The target was a RelE/ParE family toxin from a type II toxin-antitoxin system of Brevundimonas. The binding site combined an exposed strand with a neighboring helical surface that bore both nonpolar and charged side chains.

Target sequence: MGVDIRLSARAQAQLTDLMASIAQESPTGARRLRGALGQLLDRIGEYPESCPAVGGDPRLRMGLAARRLHLLYQIRDDGLLVLNVVYAGYDLRKLFDE

The starting design was an 82-residue minibinder with three helices and a short strand.

Starting sequence: NLADLLGRFVEFLLKQAEKLEEEGFVFTYREAMEILEFVEEVVETAKELAKEGGEEAAKEFLEEAKRAFERYVRRYKERYAQ

None of these binders was made or assayed; structures and outcomes alike were computed.

At the start, binder helix 1 lay along the target helix running from A9 to Q24. The binder's strand paired with the target's through backbone hydrogen bonds, and helix 2 crossed target L15 and M19 toward target R31 and R34. Each trial made one or two substitutions in the baseline, meaning the best binder so far.

## Trial 1: N1S

Binder N1, at the tip of the chain, had no lasting contact with the target. Per the model, binding after N1S moved neither up nor down to any clear extent. Serine found no partner either, and the starting design remained the baseline.

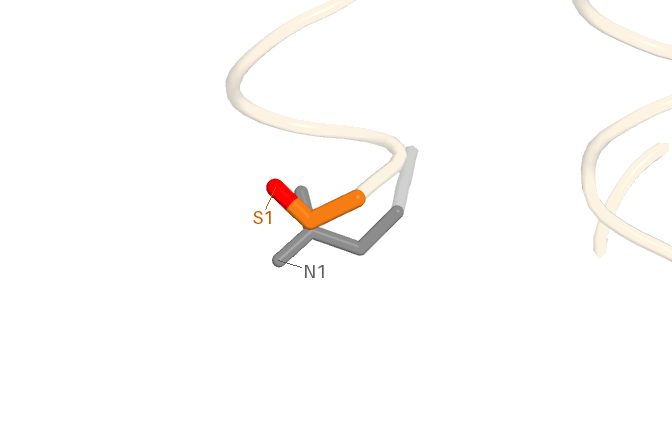
N1S is shown with the old side chain gray and the new one orange; target residues, blue in close-ups, are too distant to appear. Throughout, dashed lines are the polar contacts of just the one model drawn; the text goes by what most predictions agree on, which may be fewer bonds.

## Trial 2: E21P+K47R

Binder E21, in helix 1, rested against target A9 and R10, while K47, in helix 2, hydrogen-bonded to the backbone of target Q24. After E21P+K47R, the binder showed a predicted loss in affinity, and the pair was dropped.

R47 kept the hydrogen bond and also reached target P27, but P21 no longer held any contact. Proline was the likelier culprit, since it lacks a backbone NH and tends to disrupt helices, although neither substitution was tried alone.

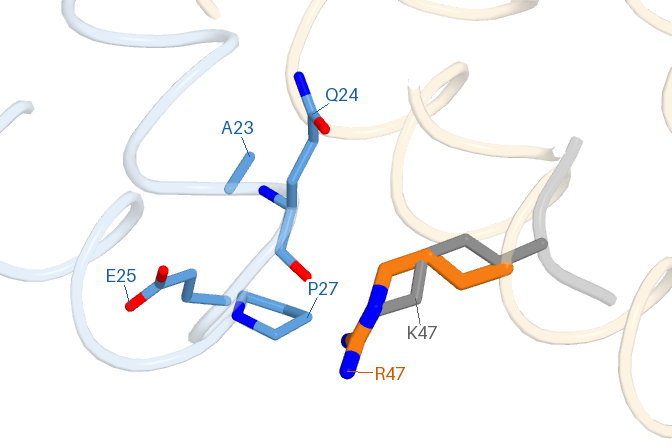
K47R is shown with target A23, Q24, E25 and P27.

## Trial 3: V26T+A32S

Binder V26, on the strand, lay against target R6, and A32, early in helix 2, against target L7. With V26T+A32S introduced, the computed affinity rose, and this variant became the baseline.

T26 touched target R6 and L7 and hydrogen-bonded with R6. S32 kept the contact with target L7 and added a hydrogen bond to target Q12. Nearby, binder E21 gained hydrogen bonds to the backbone of target A9 and R10. Each substitution supplied a hydroxyl with little change in size, which probably satisfied polar neighbors without crowding them. Their separate contributions were unknown.

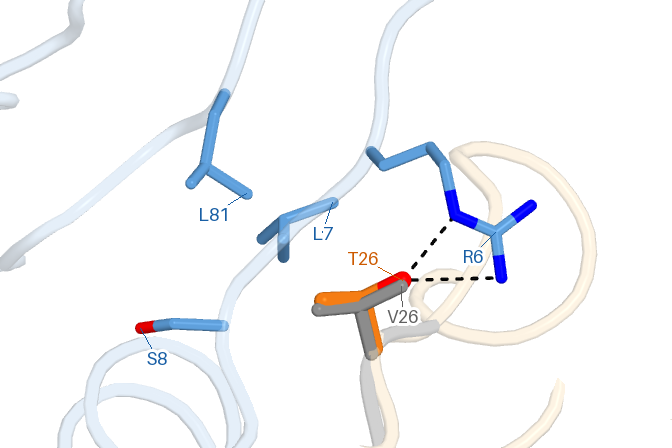
V26T is shown with target R6, L7, S8 and L81.

## Trial 4: F27L+Y29K

Binder F27, on the strand, paired with the backbone of target L7 and leaned on target A9 and Q12. Y29, at the start of helix 2, paired with the backbone of target I5, touched target L41, and hydrogen-bonded to target D42 and the G38 backbone. Variant F27L+Y29K gave a predicted affinity gain and was carried forward.

Both backbone pairings survived. L27 sat against target Q12, while K29 stayed on target L41 and formed a salt bridge with target D42. Binder E37 lost its salt bridge to target R34. Lysine plausibly suited its spot by offering a nonpolar stem to the leucine and a positive tip to the aspartate, but the gain belonged to the two substitutions together.

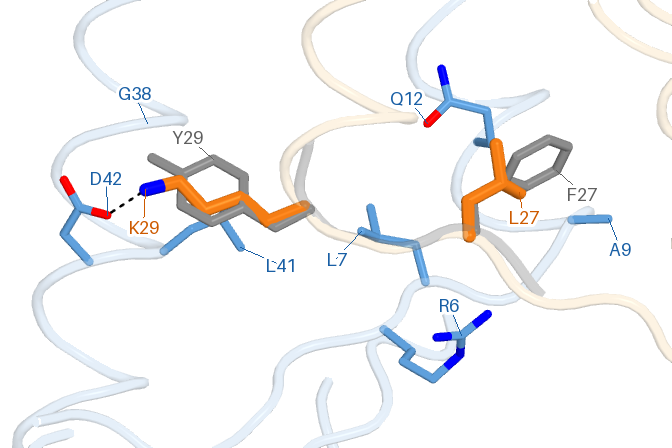
F27L+Y29K is shown with target R6, L7, A9, Q12, G38, L41 and D42.

## Trial 5: E18A

Binder E18, in helix 1, had no persistent partner on the target. Per the model, binding after E18A stayed about level, so the baseline was kept.

Alanine was likewise out of contact. Binder E21 lost its hydrogen bonds to the backbone of target A9 and R10, which suggested that those bonds contributed little.

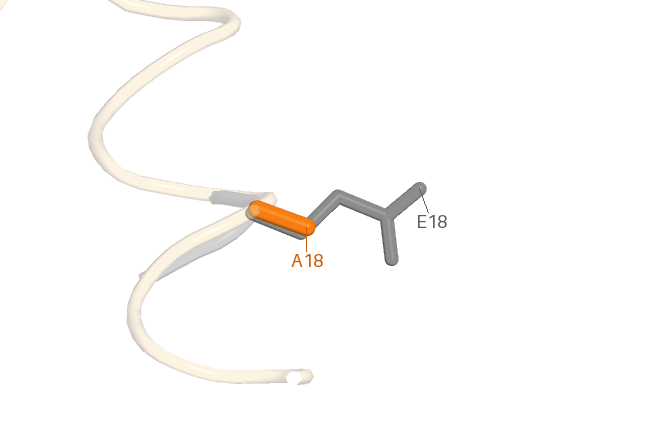
E18A is shown with no target residue near enough to draw.

## Trial 6: L20R

Binder L20, in helix 1, only grazed target A9. After L20R, the binder showed a loss in modelled affinity, and leucine was retained.

Arginine made equally little contact. Binder V39 picked up target M19, and E21 again lost its bonds to the target backbone. Since that same loss had been tolerated with E18A, the contacts did not explain the result. Leucine may have helped the binder's own packing.

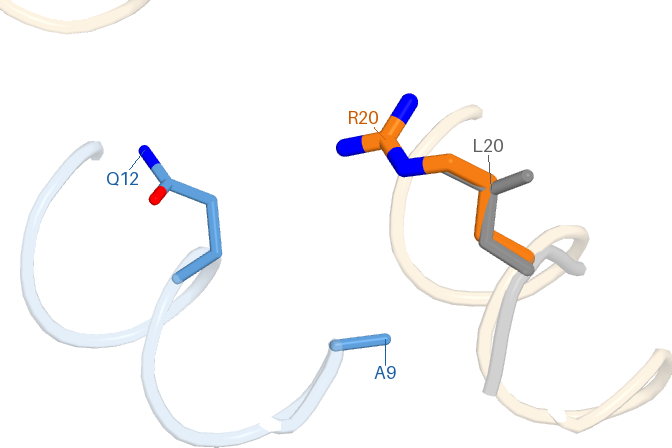
L20R is shown with target A9 and Q12.

## Trial 7: L27N

Binder L27 paired with the backbone of target L7 and laid its side chain against target Q12. With L27N introduced, the predicted affinity fell sharply, and the substitution was discarded.

N27 preserved the pairing and even hydrogen-bonded to target Q12. Contacts shifted elsewhere: some formed, but binder L14 came off target D17 and binder E40 stopped resting against target R34. Position 27 probably needed a nonpolar side chain. Burying an amide strips it of water, a cost that a new hydrogen bond may not repay.

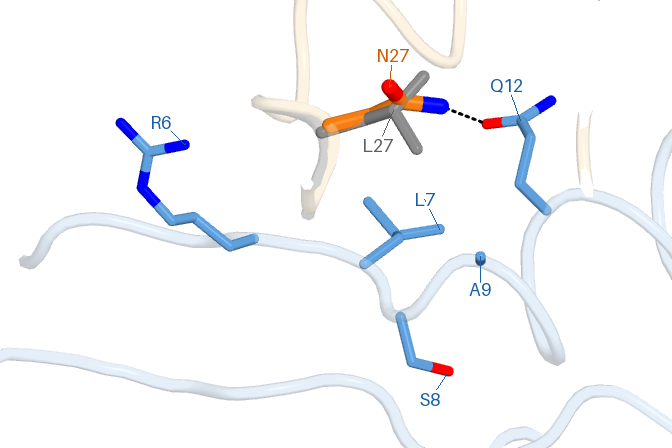
L27N is shown with target R6, L7, S8, A9 and Q12.

## Trial 8: I35K+E44D

In helix 2, binder I35 touched target Q12, while E44 lay against target P27 and formed a salt bridge with target R31. Variant I35K+E44D gave a large predicted affinity loss and was not kept.

K35 exchanged the Q12 contact for a hydrogen bond to target T16. D44, one methylene shorter than glutamate, lost the salt bridge and only skimmed the target. Placing a charge at a nonpolar position and shortening the acid's reach could each have hurt; this trial could not separate them.

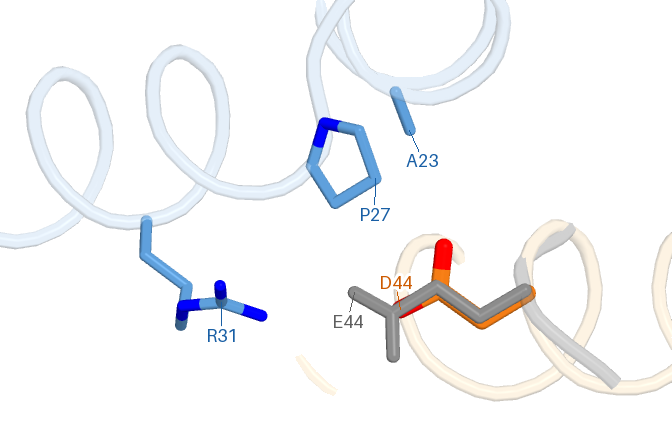
E44D is shown with target A23, P27 and R31.

## Trial 9: F25Y+E55M

Binder F25, in the loop before the strand, brushed target A9, and E55, in helix 3, had no regular target contact. Per the model, binding after F25Y+E55M hardly moved, leaving the baseline unchanged.

Y25 remained marginal and M55 engaged nothing on the target, consistent with both lying outside the main interface. Binder E21 again shed its bonds to the target backbone without evident cost.

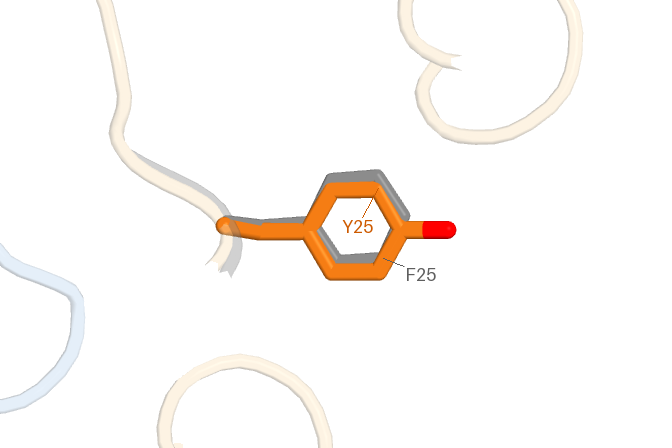
F25Y is shown with no target residue near enough to draw.

## Trial 10: A17L

Binder A17, in helix 1, faced target A13 and touched it. After A17L, the binder showed a predicted gain in affinity, and this design became the baseline.

L17 reached target Q12 as well as A13. Other binder residues also gained contacts: V10 with target A20, L14 with target T16, and L27 with target A9. The larger side chain probably filled space that alanine had left open and helped seat helix 1. Here the gain could be assigned to a single substitution.

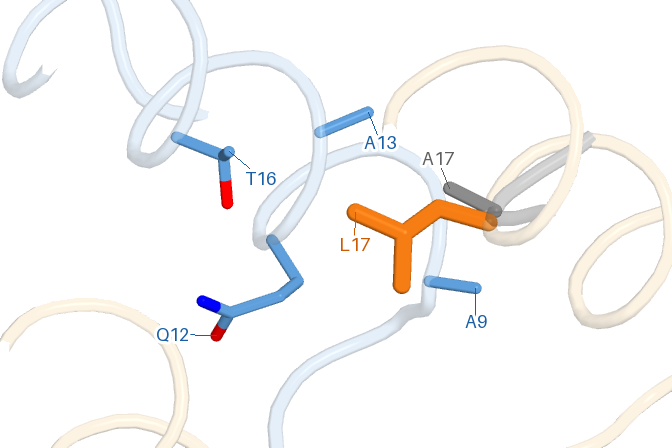
A17L is shown with target A9, Q12, A13 and T16.

## Trial 11: E21V

Binder E21 now lay against target A9 and R10, hydrogen-bonded to their backbone, and formed a salt bridge with R10. With E21V introduced, the computed affinity held roughly steady, and the baseline kept glutamate.

Valine gave up the polar interactions but still touched both residues. Binder F25 gained a backbone hydrogen bond with target A9, and L17 reached target T16. These gains may have compensated, or the glutamate's bonds may have been worth little in competition with water.

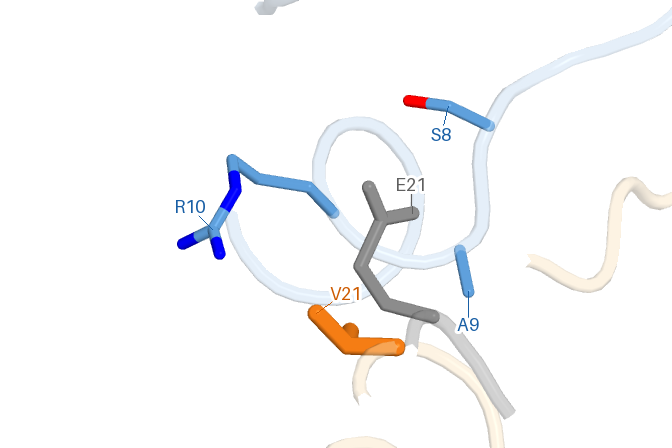
E21V is shown with target S8, A9 and R10.

## Trial 12: T28D+S32Y

Binder T28, on the strand, made only glancing contact with target I5, R6 and L7. S32 sat against target L7 and hydrogen-bonded to target Q12. Variant T28D+S32Y gave a steep predicted affinity loss and was set aside.

D28 stayed peripheral, whereas Y32 spread across target L7, Q12 and L15 and hydrogen-bonded to target T16. Meanwhile binder V10, L14 and L17 lost their contacts with target A20, D17 and Q12, respectively. The bulky ring may have gained its contacts by wedging helix 1 away, though aspartate, a poor strand former, could also have contributed.

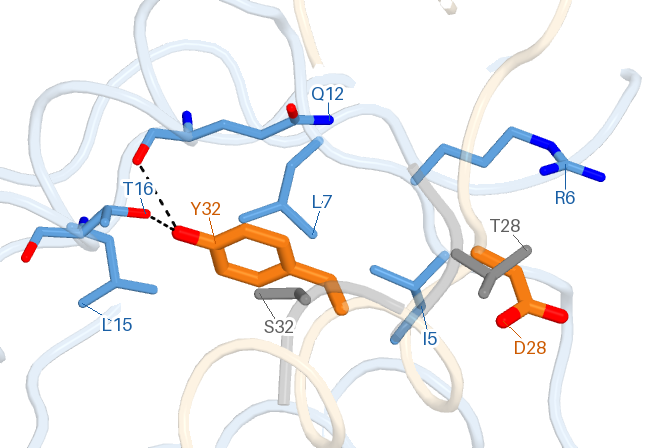
T28D+S32Y is shown with target I5, R6, L7, Q12, L15 and T16.

## Trial 13: E21D

Binder E21 still held its hydrogen bonds to target A9 and R10 and its salt bridge to R10. Per the model, binding after E21D moved neither up nor down appreciably, and the baseline stood.

The shorter acid lost the hydrogen bond to target A9 but kept the other interactions. Together with E21V, this suggested that the position accepted varied side chains that stayed against target A9 and R10, as proline had not.

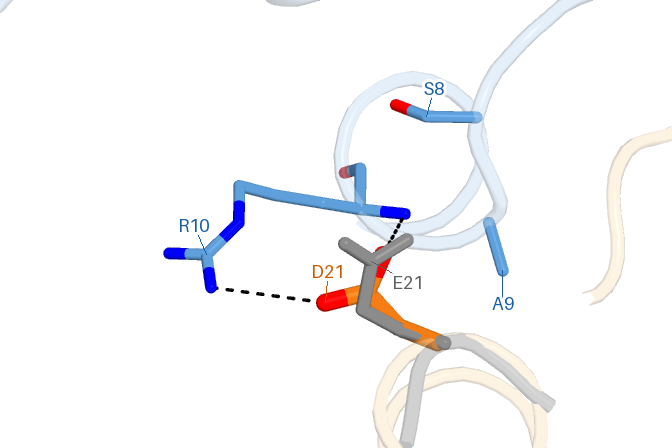
E21D is shown with target S8, A9 and R10.

## Trial 14: Y76D+Y80R

Binder Y76 and Y80, in helix 3, both lay at the fringe of target R6. After Y76D+Y80R, the binder showed approximate parity with the baseline in predicted affinity, and both tyrosines stayed.

D76 had no stable contact, and R80 placed a positive charge near target R6. Binder T26 and S32 lost backbone hydrogen bonds to target R6 and Q12, respectively. Any repulsion seemed mild, perhaps because water screened the charges.

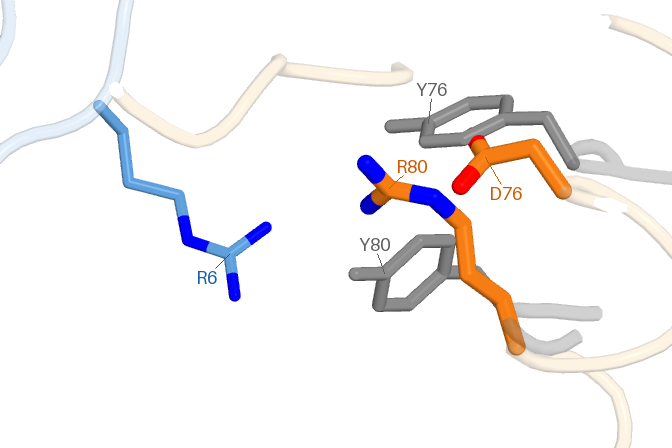
Y76D+Y80R is shown with target R6.

## Trial 15: V39A+K47L

In helix 2, binder V39 touched target A20, and K47 hydrogen-bonded to the backbone of target Q24. With V39A+K47L introduced, the modelled affinity held about steady, and neither substitution was adopted.

A39 scarcely reached the target, while L47 rested against target Q24 without the hydrogen bond. Binder V43 took over the contact with target A20, and L36 gained target T16 as L14 lost it. The interface apparently redistributed its packing, although opposing effects of the two substitutions could also have cancelled.

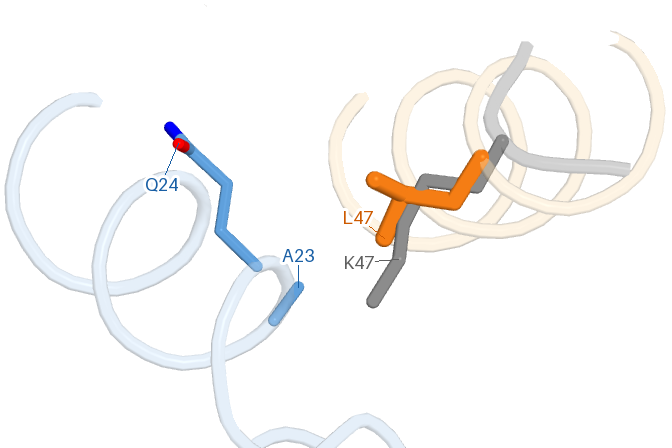
K47L is shown with target A23 and Q24.

## Trial 16: F25Y+Y80A

Binder F25 and Y80 lightly brushed target A9 and R6, respectively. Variant F25Y+Y80A gave near parity in predicted affinity, so the baseline was retained.

Y25 remained at the edge of target A9, and A80 was out of contact. As in the earlier trials at these positions, neither side chain appeared to contribute much to the interface.

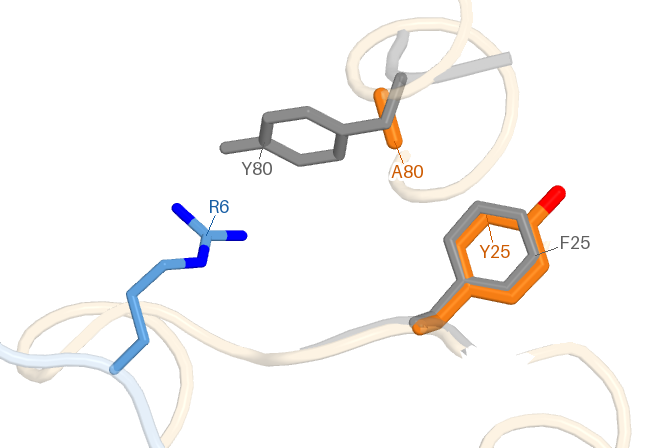
F25Y+Y80A is shown with target R6.

## The final design

The best design was the baseline from trial 10, carrying A17L+V26T+F27L+Y29K+A32S. Its predicted binding was far better than that of the start, and its interface was modelled with confidence.

Final sequence: NLADLLGRFVEFLLKQLEKLEEEGFTLTKRESMEILEFVEEVVETAKELAKEGGEEAAKEFLEEAKRAFERYVRRYKERYAQ

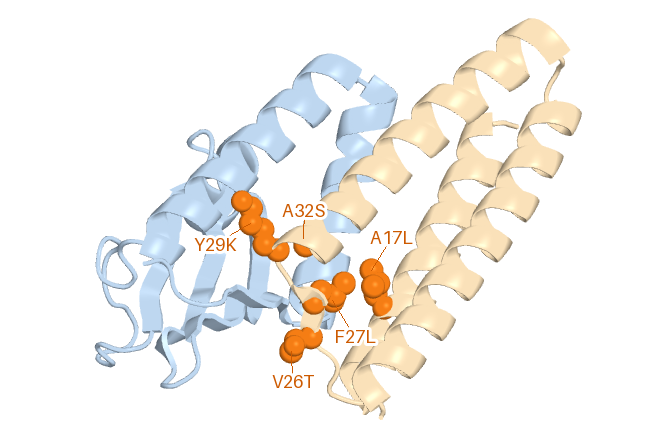
The whole final complex is shown with the target pale blue, the binder pale orange, and side chains that differ from the start as orange spheres.

## What the target wanted from a binder

The predictions favored a binder strand paired with the backbone of target L7, beside nonpolar packing around target A9, Q12 and A13. The clearest evidence was for leucine at binder positions 17 and 27, where it outperformed alanine and asparagine, respectively. Paired substitutions supported small hydroxyl side chains at 26 and 32, facing target R6 and Q12, and lysine at 29, facing target D42.

Along helix 2, the favored design kept I35 against target Q12 and a glutamate at 44 long enough to reach target R31. Binder L36 covered target L15 and M19, and E40 formed a salt bridge with target R34, though neither position was varied.

The predictions argued against asparagine at binder position 27 and arginine at 20. With less certainty, because each came in a pair, they also disfavored proline at 21, a bulky ring at 32, lysine at 35, and aspartate at 28 or 44. Most peripheral substitutions made little difference. Overall, the models favored side chains whose size and polarity fitted their surroundings, and an added hydrogen bond was no guarantee of tighter predicted binding.